# Side-chain replacements in a minibinder against a PemK/MazF family toxin

The binder covered a surface made of the target's C-terminal helical region and neighbouring β-strands, where aromatic and aliphatic side chains lie among charged ones. The target was a type II toxin-antitoxin system PemK/MazF family toxin from Paenibacillus, and the binder was an 87-residue helical miniprotein. All structures and binding effects described here were computational predictions, not measurements.

Target sequence: MLILPKDIYEVYREYNDDPSEGKRRPNLVIYVDGDDVYCLPITGTSPNKPPRHKDDYWKLEIEGWRDSQLTKRSWLLVNQAKIIDREDIERIHYIGPLQDEDWERLLLKNEEYENFLIELSKNRRVRSNKRSKSQ

Starting binder: MEELFEFLSAAVSAKTAEGIIDVLKELLREIREYPDSSDDTPDPIEFAIFFIIKIILKFRDYGGDDEVVEELERLLREFKRLLEKLQ

The predicted pose of the binder on its target:
Amino acid sequence: MLILPKDIYEVYREYNDDPSEGKRRPNLVIYVDGDDVYCLPITGTSPNKPPRHKDDYWKLEIEGWRDSQLTKRSWLLVNQAKIIDREDIERIHYIGPLQDEDWERLLLKNEEYENFLIELSKNRRVRSNKRSKSQ
Amino acid sequence: MEELFEFLSAAVSAKTAEGIIDVLKELLREIREYPDSSDDTPDPIEFAIFFIIKIILKFRDYGGDDEVVEELERLLREFKRLLEKLQ
């Protein structure tokens, strides 16, 4: 089966701490390298307003979710790349393609996150010498 | 951690694919030589992975050099291995 970037697959994920908490989640394929399929998870849980956790800052709404054949309003978790085995994806349900406009929004959101990390690095350096350890 | 984001900042600011690759190789060396894993270590590695993927996809869209893509895929696998060790 041909697995391509911009395609969305439903993937079953178990939580290691509690196998009964496993659930099916859509995942956007962003790259394929042999048997390694790089994905971003998709959630139906909207970000908190105001944000309470880092994930709330880095959820991107999929505006064309209907055209992508998702069943409800959905958000990409742009800071949580995962690697999934090709065999696991081939056994799971194809949903649909991410629309080009949403892909472009993803690239812009990723650029925002890059800039955020750069500014965070600068602020820690400007705040002076690190007092983390006394050795 | 500060050094990891400094390398990512340099990679984002590089003007050429060769410059980006050189910075990413330096980042790999720093991580391997100083493996102080910390509470927030996966975030920079996950970002490097998506950053590399974004560059590869742009090169493929614009018919870029296959040698550059192959080198970026090699780097991608190295960052994948780092991520797997932390999980």

Each variant was built from and compared with the reference, the best design up to that point. Replacements are always in the binder.

## E46L and F47Y

In binder helix 3, E46 grazed target N79, Q80 and A81, while F47 lay against target E114 and L117. The modelled interface deteriorated. The variant could not be placed reliably; a tyrosine hydroxyl may suit the nonpolar L117 poorly, but neither replacement was tested alone.

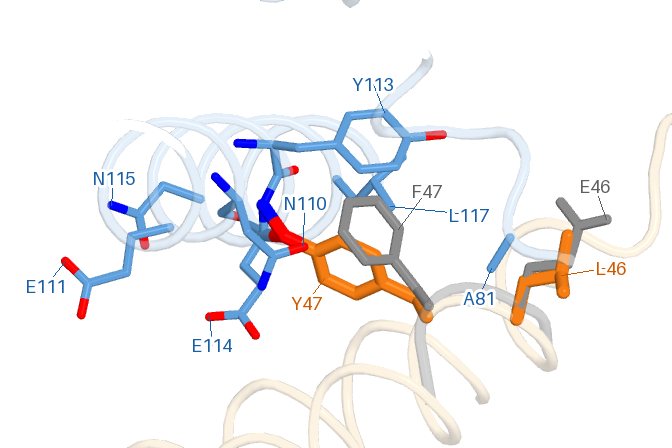
F47Y and E46L near target A81, E114 and L117, with old side chains gray, new ones orange and target residues blue. Only one of the repeated predictions is pictured each time, with dashes for its possible hydrogen bonds; the text goes by what most predictions agree on, which may be fewer bonds.

## L57M and R60V

Farther along helix 3, L57 touched target Y31 and W103, and R60 hydrogen-bonded to that tyrosine. The pair was predicted to impair binding. No dependable pose emerged. Valine cannot make the side-chain hydrogen bond, and flexible methionine may have fitted the aromatic rings less well.

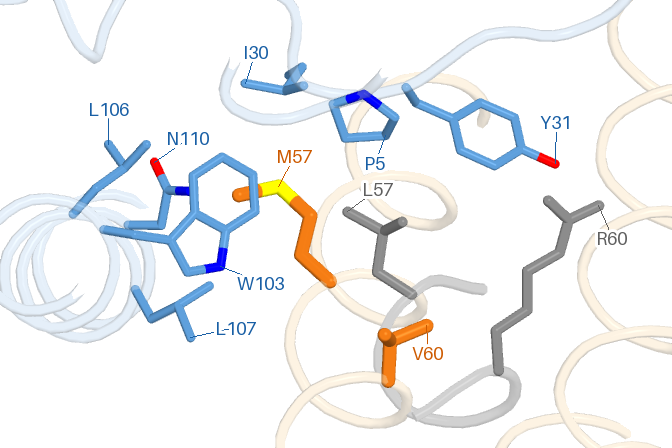
L57M and R60V beside target Y31, W103 and L107.

## E2A and K80E

Binder E2 brushed target S121 and R124. K80, in helix 4, rested against target I83 and formed a salt bridge with target D36. A large predicted loss followed, and the binder's position became uncertain. Turning an attraction to D36 into a repulsion was the likeliest cause.

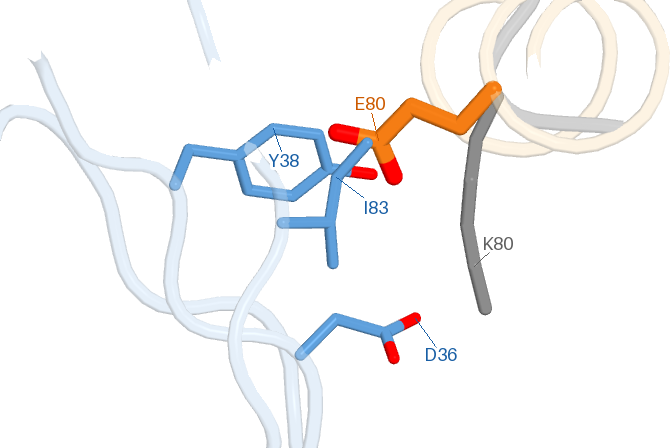
K80E, overlaid on the reference pose, with target D36, Y38 and I83.

## E46A, F47Y, L57I and R77A

Binder E46 lay near target A81, F47 against L117, and L57 against Y31 and W103, while R77 paired with target D33. This combination was predicted to be severely damaging. Alanine removed the charge that paired with D33, but without a credible complex the loss could not be assigned to one replacement.

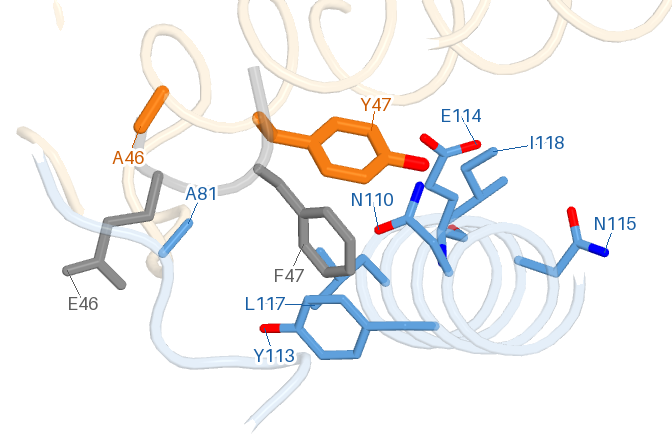
F47Y and E46A near target A81, E114 and L117.

## F51K and I53M

Binder F51 only skimmed target E114, whereas I53 nestled among target I30, Y31 and Y38. The modelled interface deteriorated sharply, leaving no settled pose. The patch may prefer compact, branched isoleucine, or lysine may have disturbed the binder's own packing.

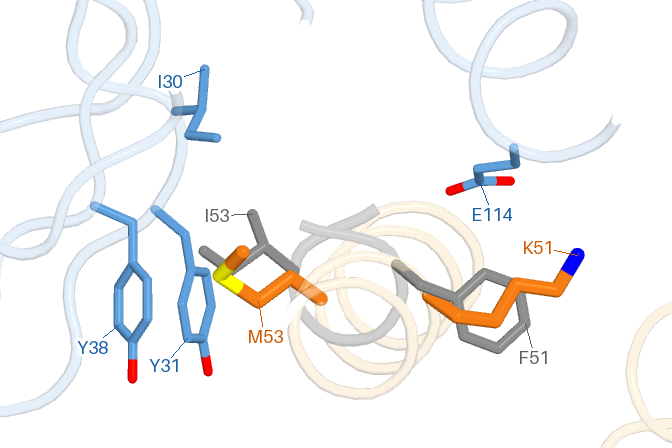
I53M and F51K with target I30, Y31, Y38 and E114.

## E46H and F50Q

Binder E46 had little contact around target Q80, while F50 sat against target I30, L40, L106 and N110. The replacements were predicted to be tolerated, and the reference stayed. H46 touched Q80 and hydrogen-bonded to the backbone of target A81, and Q50 bonded to that of target V78. These bonds may have offset the packing lost by binder residues 47, 50 and 54.

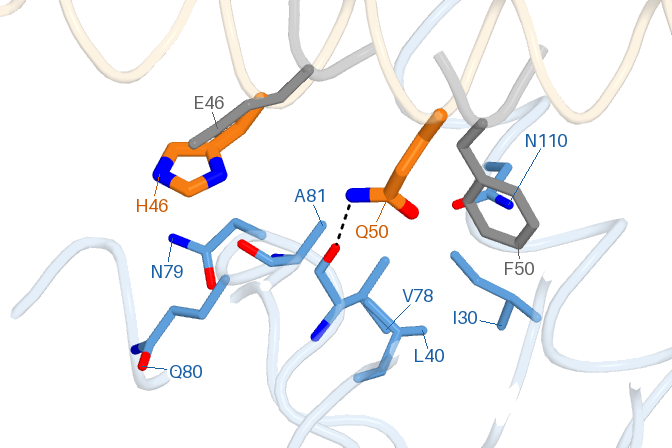
F50Q and E46H with target I30, L40, V78, Q80 and A81.

## F51Y, L57V, R77S and K80E

Binder F51 bordered target E114 and L57 met Y31 and W103, while R77 and K80 formed salt bridges with target D33 and D36, respectively. Predicted binding was greatly impaired. No trustworthy arrangement was found, plausibly because both positive partners of the aspartates were gone and an acid had been added.

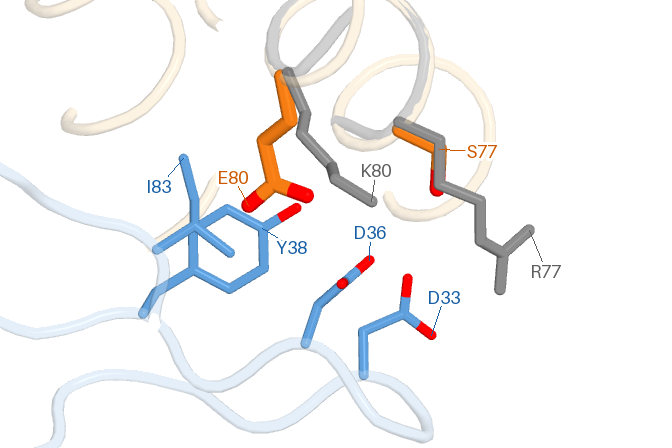
K80E and R77S, overlaid on the reference pose, with target D33 and D36.

## F5W, D43E, F51Y and L57Q

In helix 1, F5 touched target L117 and S121. Binder D43 paired with the target's K54, F51 grazed E114, and L57 contacted Y31 and W103. The result was a large predicted loss with no reliable pose. Polar glutamine may have been a poor match for the aromatic rings, although four simultaneous changes left the cause open.

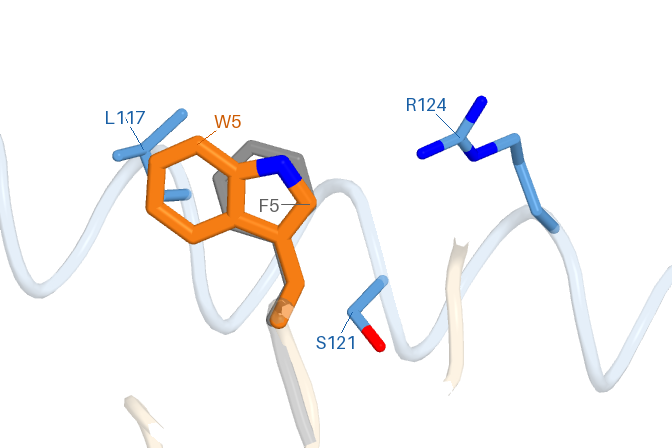
F5W, overlaid on the reference pose, with target L117, S121 and R124.

## F5W and I49V

Binder F5 lay on target L117 and S121, and I49 on target Y38. The modelled interface improved greatly, and this variant became the reference. W5 kept both contacts and added target I118, while V49 still met Y38. The pose shifted: binder F50 left target L40 and L106 for Y38, A81 and K82, and binder D43 lost its salt bridge. The larger ring and trimmed branch may together have seated the binder better. F5W had also appeared in the preceding variant, so it did not guarantee a predicted gain.

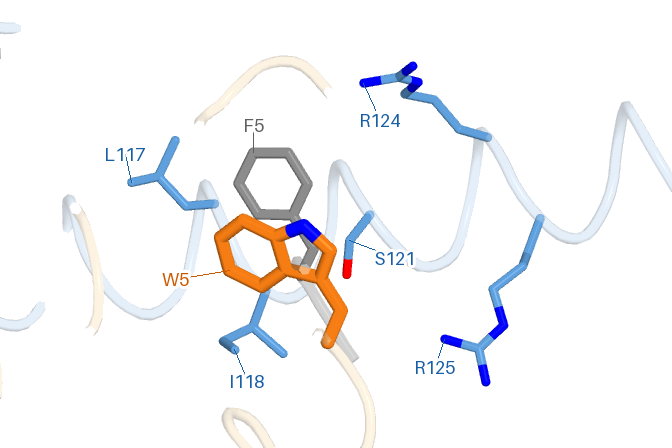
F5W with target L117, I118 and S121.

## P42M, F50Y, I53T and E73Y

Binder P42 now touched target L117, F50 met I30, Y38, A81 and K82, and I53 lay on Y31 and Y38. E73, in helix 4, hydrogen-bonded to target Y31. The set was predicted to be highly damaging. Docking became uncertain, perhaps because hydroxyl groups entered a largely nonpolar patch as Y31 lost its carboxylate partner.

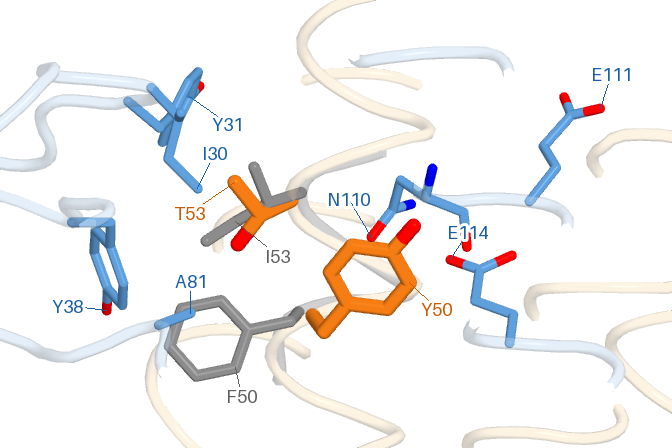
F50Y and I53T, overlaid on the reference pose, with target I30, Y31, Y38 and A81.

## D40S, V49T, I53P and R60K

Binder loop residue D40 had no lasting target contact. V49 touched target Y38, I53 touched Y31 and Y38, and R60 by now only grazed Y31. Predicted binding fell steeply, and no convincing complex formed. Proline probably disrupted helix 3 where it faced the tyrosines.

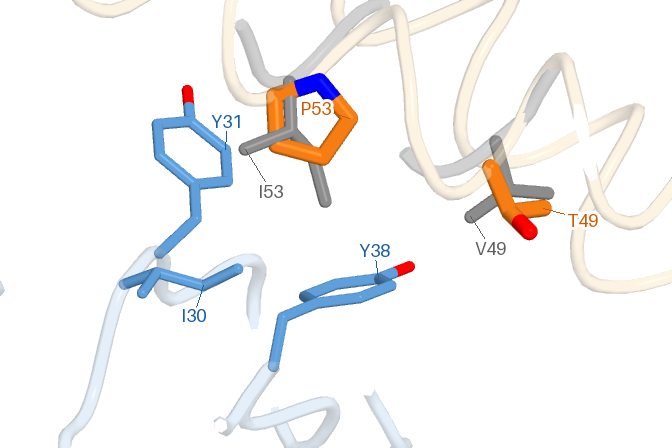
I53P and V49T, overlaid on the reference pose, with target I30, Y31 and Y38.

## E6R, T41L, E46V and F50L

Binder E6 paired with target R125, and the T41 backbone hydrogen-bonded to target R124. E46 brushed target A81, and F50 spanned I30, Y38, A81 and K82. The modelled interface deteriorated severely. R6 placed a positive charge beside R125, L41 and V46 made no steady contacts, and L50 kept only A81. Binder W5 also lost target I118. Repulsion and thinner packing probably outweighed small contact gains at target I30 and Y31.

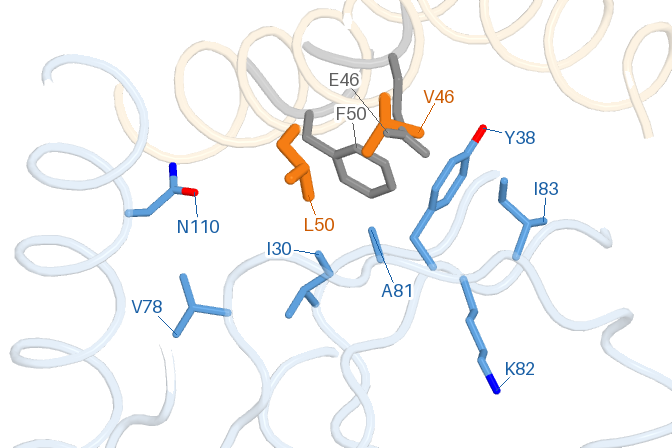
F50L and E46V with target I30, Y38, A81 and K82.

## S9N and E73L

Binder S9 sat against target I118. E73 hydrogen-bonded to target Y31 but lay near the like-charged D33. The pair was predicted to impair binding strongly, and the pose was unresolved. Asparagine may have crowded I118, and relieving the repulsion may not have repaid the lost hydrogen bond.

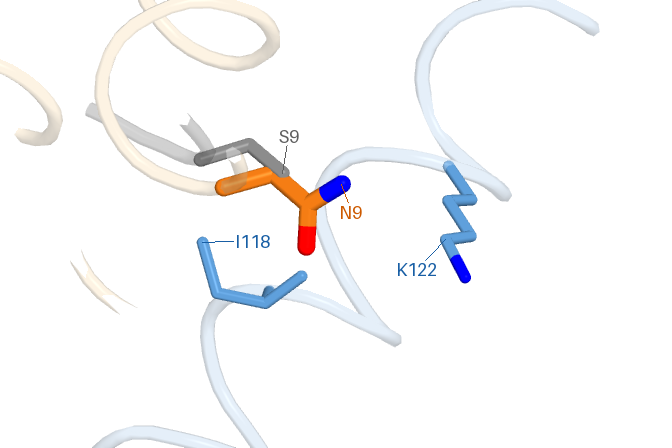
S9N with target I118 and K122.

## E3D, F51M, R60F and E73M

Binder E3 formed a salt bridge with target R125, and E73 bonded to Y31; F51 and R60 had marginal contact with target E114 and Y31, respectively. A large predicted loss resulted, with no secure placement. As in both earlier variants at position 73, the carboxylate facing Y31 was removed, which suggested a role without isolating it.

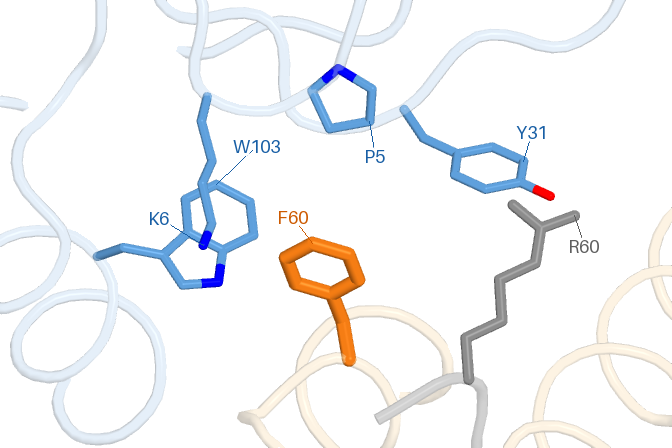
R60F, overlaid on the reference pose, with target P5, Y31 and W103.

## G64A and E84R

Neither loop residue G64 nor helix 4 residue E84 contacted the target consistently. The replacements were predicted to be damaging. A64 stayed clear, R84 paired with target D36, and binder K80 gained a salt bridge with D33. However, binder V49 lost target Y38 and E73 lost its bond to Y31, so the added ion pairs may have come at the tyrosines' expense.

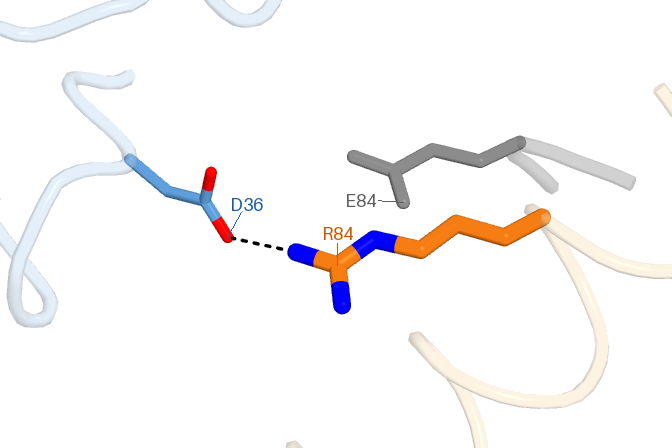
E84R with target D36.

## E6D, D40E, L57I and K80R

Binder E6 paired with target R125, D40 had no steady partner, L57 touched W103, and K80 engaged D36 and I83. The combination was predicted to be advantageous and became the reference. D6 and R80 kept their predecessors' partners, and E40 remained free. I57 added target L107, while binder E73 was no longer close to D33 and L76 left Y38. Extra packing and less repulsion may have helped, though no single replacement could be credited, and L57I had earlier accompanied a predicted loss.

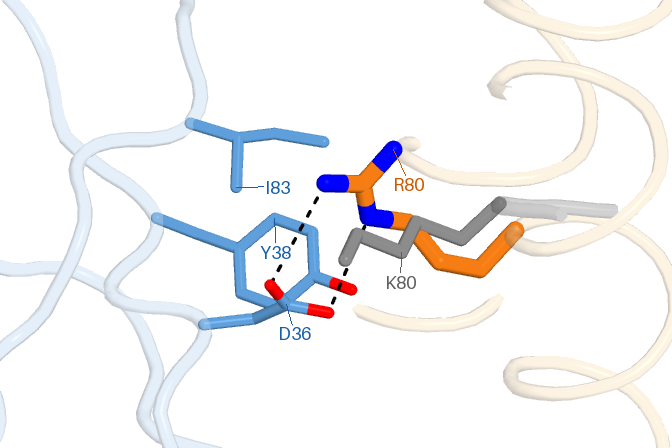
K80R with target D36, Y38 and I83.

## R60Q and R80N

Binder R60 skimmed target Y31, while R80 lay against I83 and paired with D36. A predicted loss followed. Q60 remained marginal, N80 hydrogen-bonded to target D36 and Y38, and binder L76 regained Y38. These contacts apparently could not replace a salt bridge and a long side chain reaching I83.

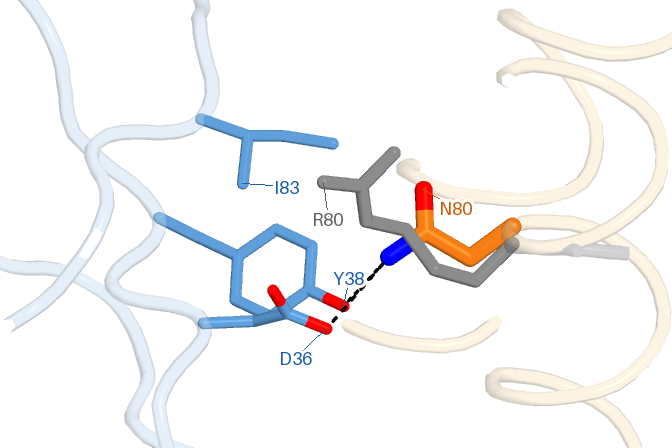
R80N with target D36, Y38 and I83.

## The resulting design

The best design carried F5W, E6D, D40E, I49V, L57I and K80R. Its interface was modelled with confidence and predicted to be far better than the starting one.

Final binder: MEELWDFLSAAVSAKTAEGIIDVLKELLREIREYPDSSDETPDPIEFAVFFIIKIIIKFRDYGGDDEVVEELERLLREFRRLLEKLQ

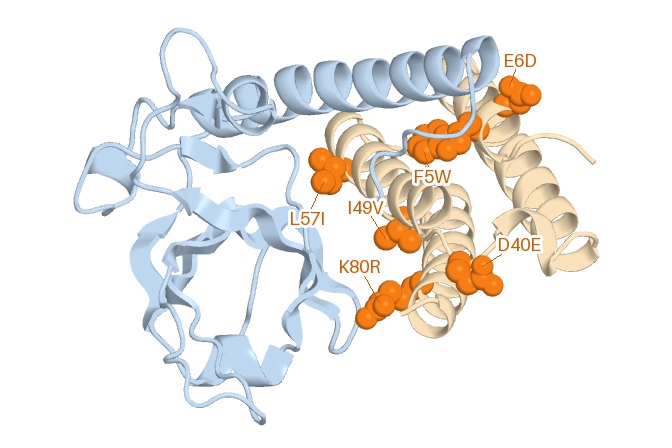
The final complex, with the target pale blue, the binder pale orange and side chains that differ from the start as orange spheres.

## What the predictions favored

The predictions favored nonpolar packing along binder helix 3: F47 on target L117 and I118, V49, F50, I53 and I56 across the patch around target Y31 and Y38, and I57 against target W103 and L107. On helix 1, a large aromatic at position 5 and a small residue at position 9 covered target I118.

Complementary charges bordered this core. The preferred design had an acid at position 6 for target R125, lysines at 54 and 58 for target E111, and arginines at 77 and 80 for target D33 and D36. Binder E73 hydrogen-bonded to target Y31.

The changes to avoid, all inferred from combined replacements, were charge reversal at 6 or 80, loss of positive charge at 77 or 80, and replacement of F47, I53 or E73. Polar residues were not uniformly disfavored, since H46 and Q50 were tolerated together in the starting design when they reached the target backbone. Nor did added salt bridges ensure a predicted gain when contacts with the two tyrosines were lost.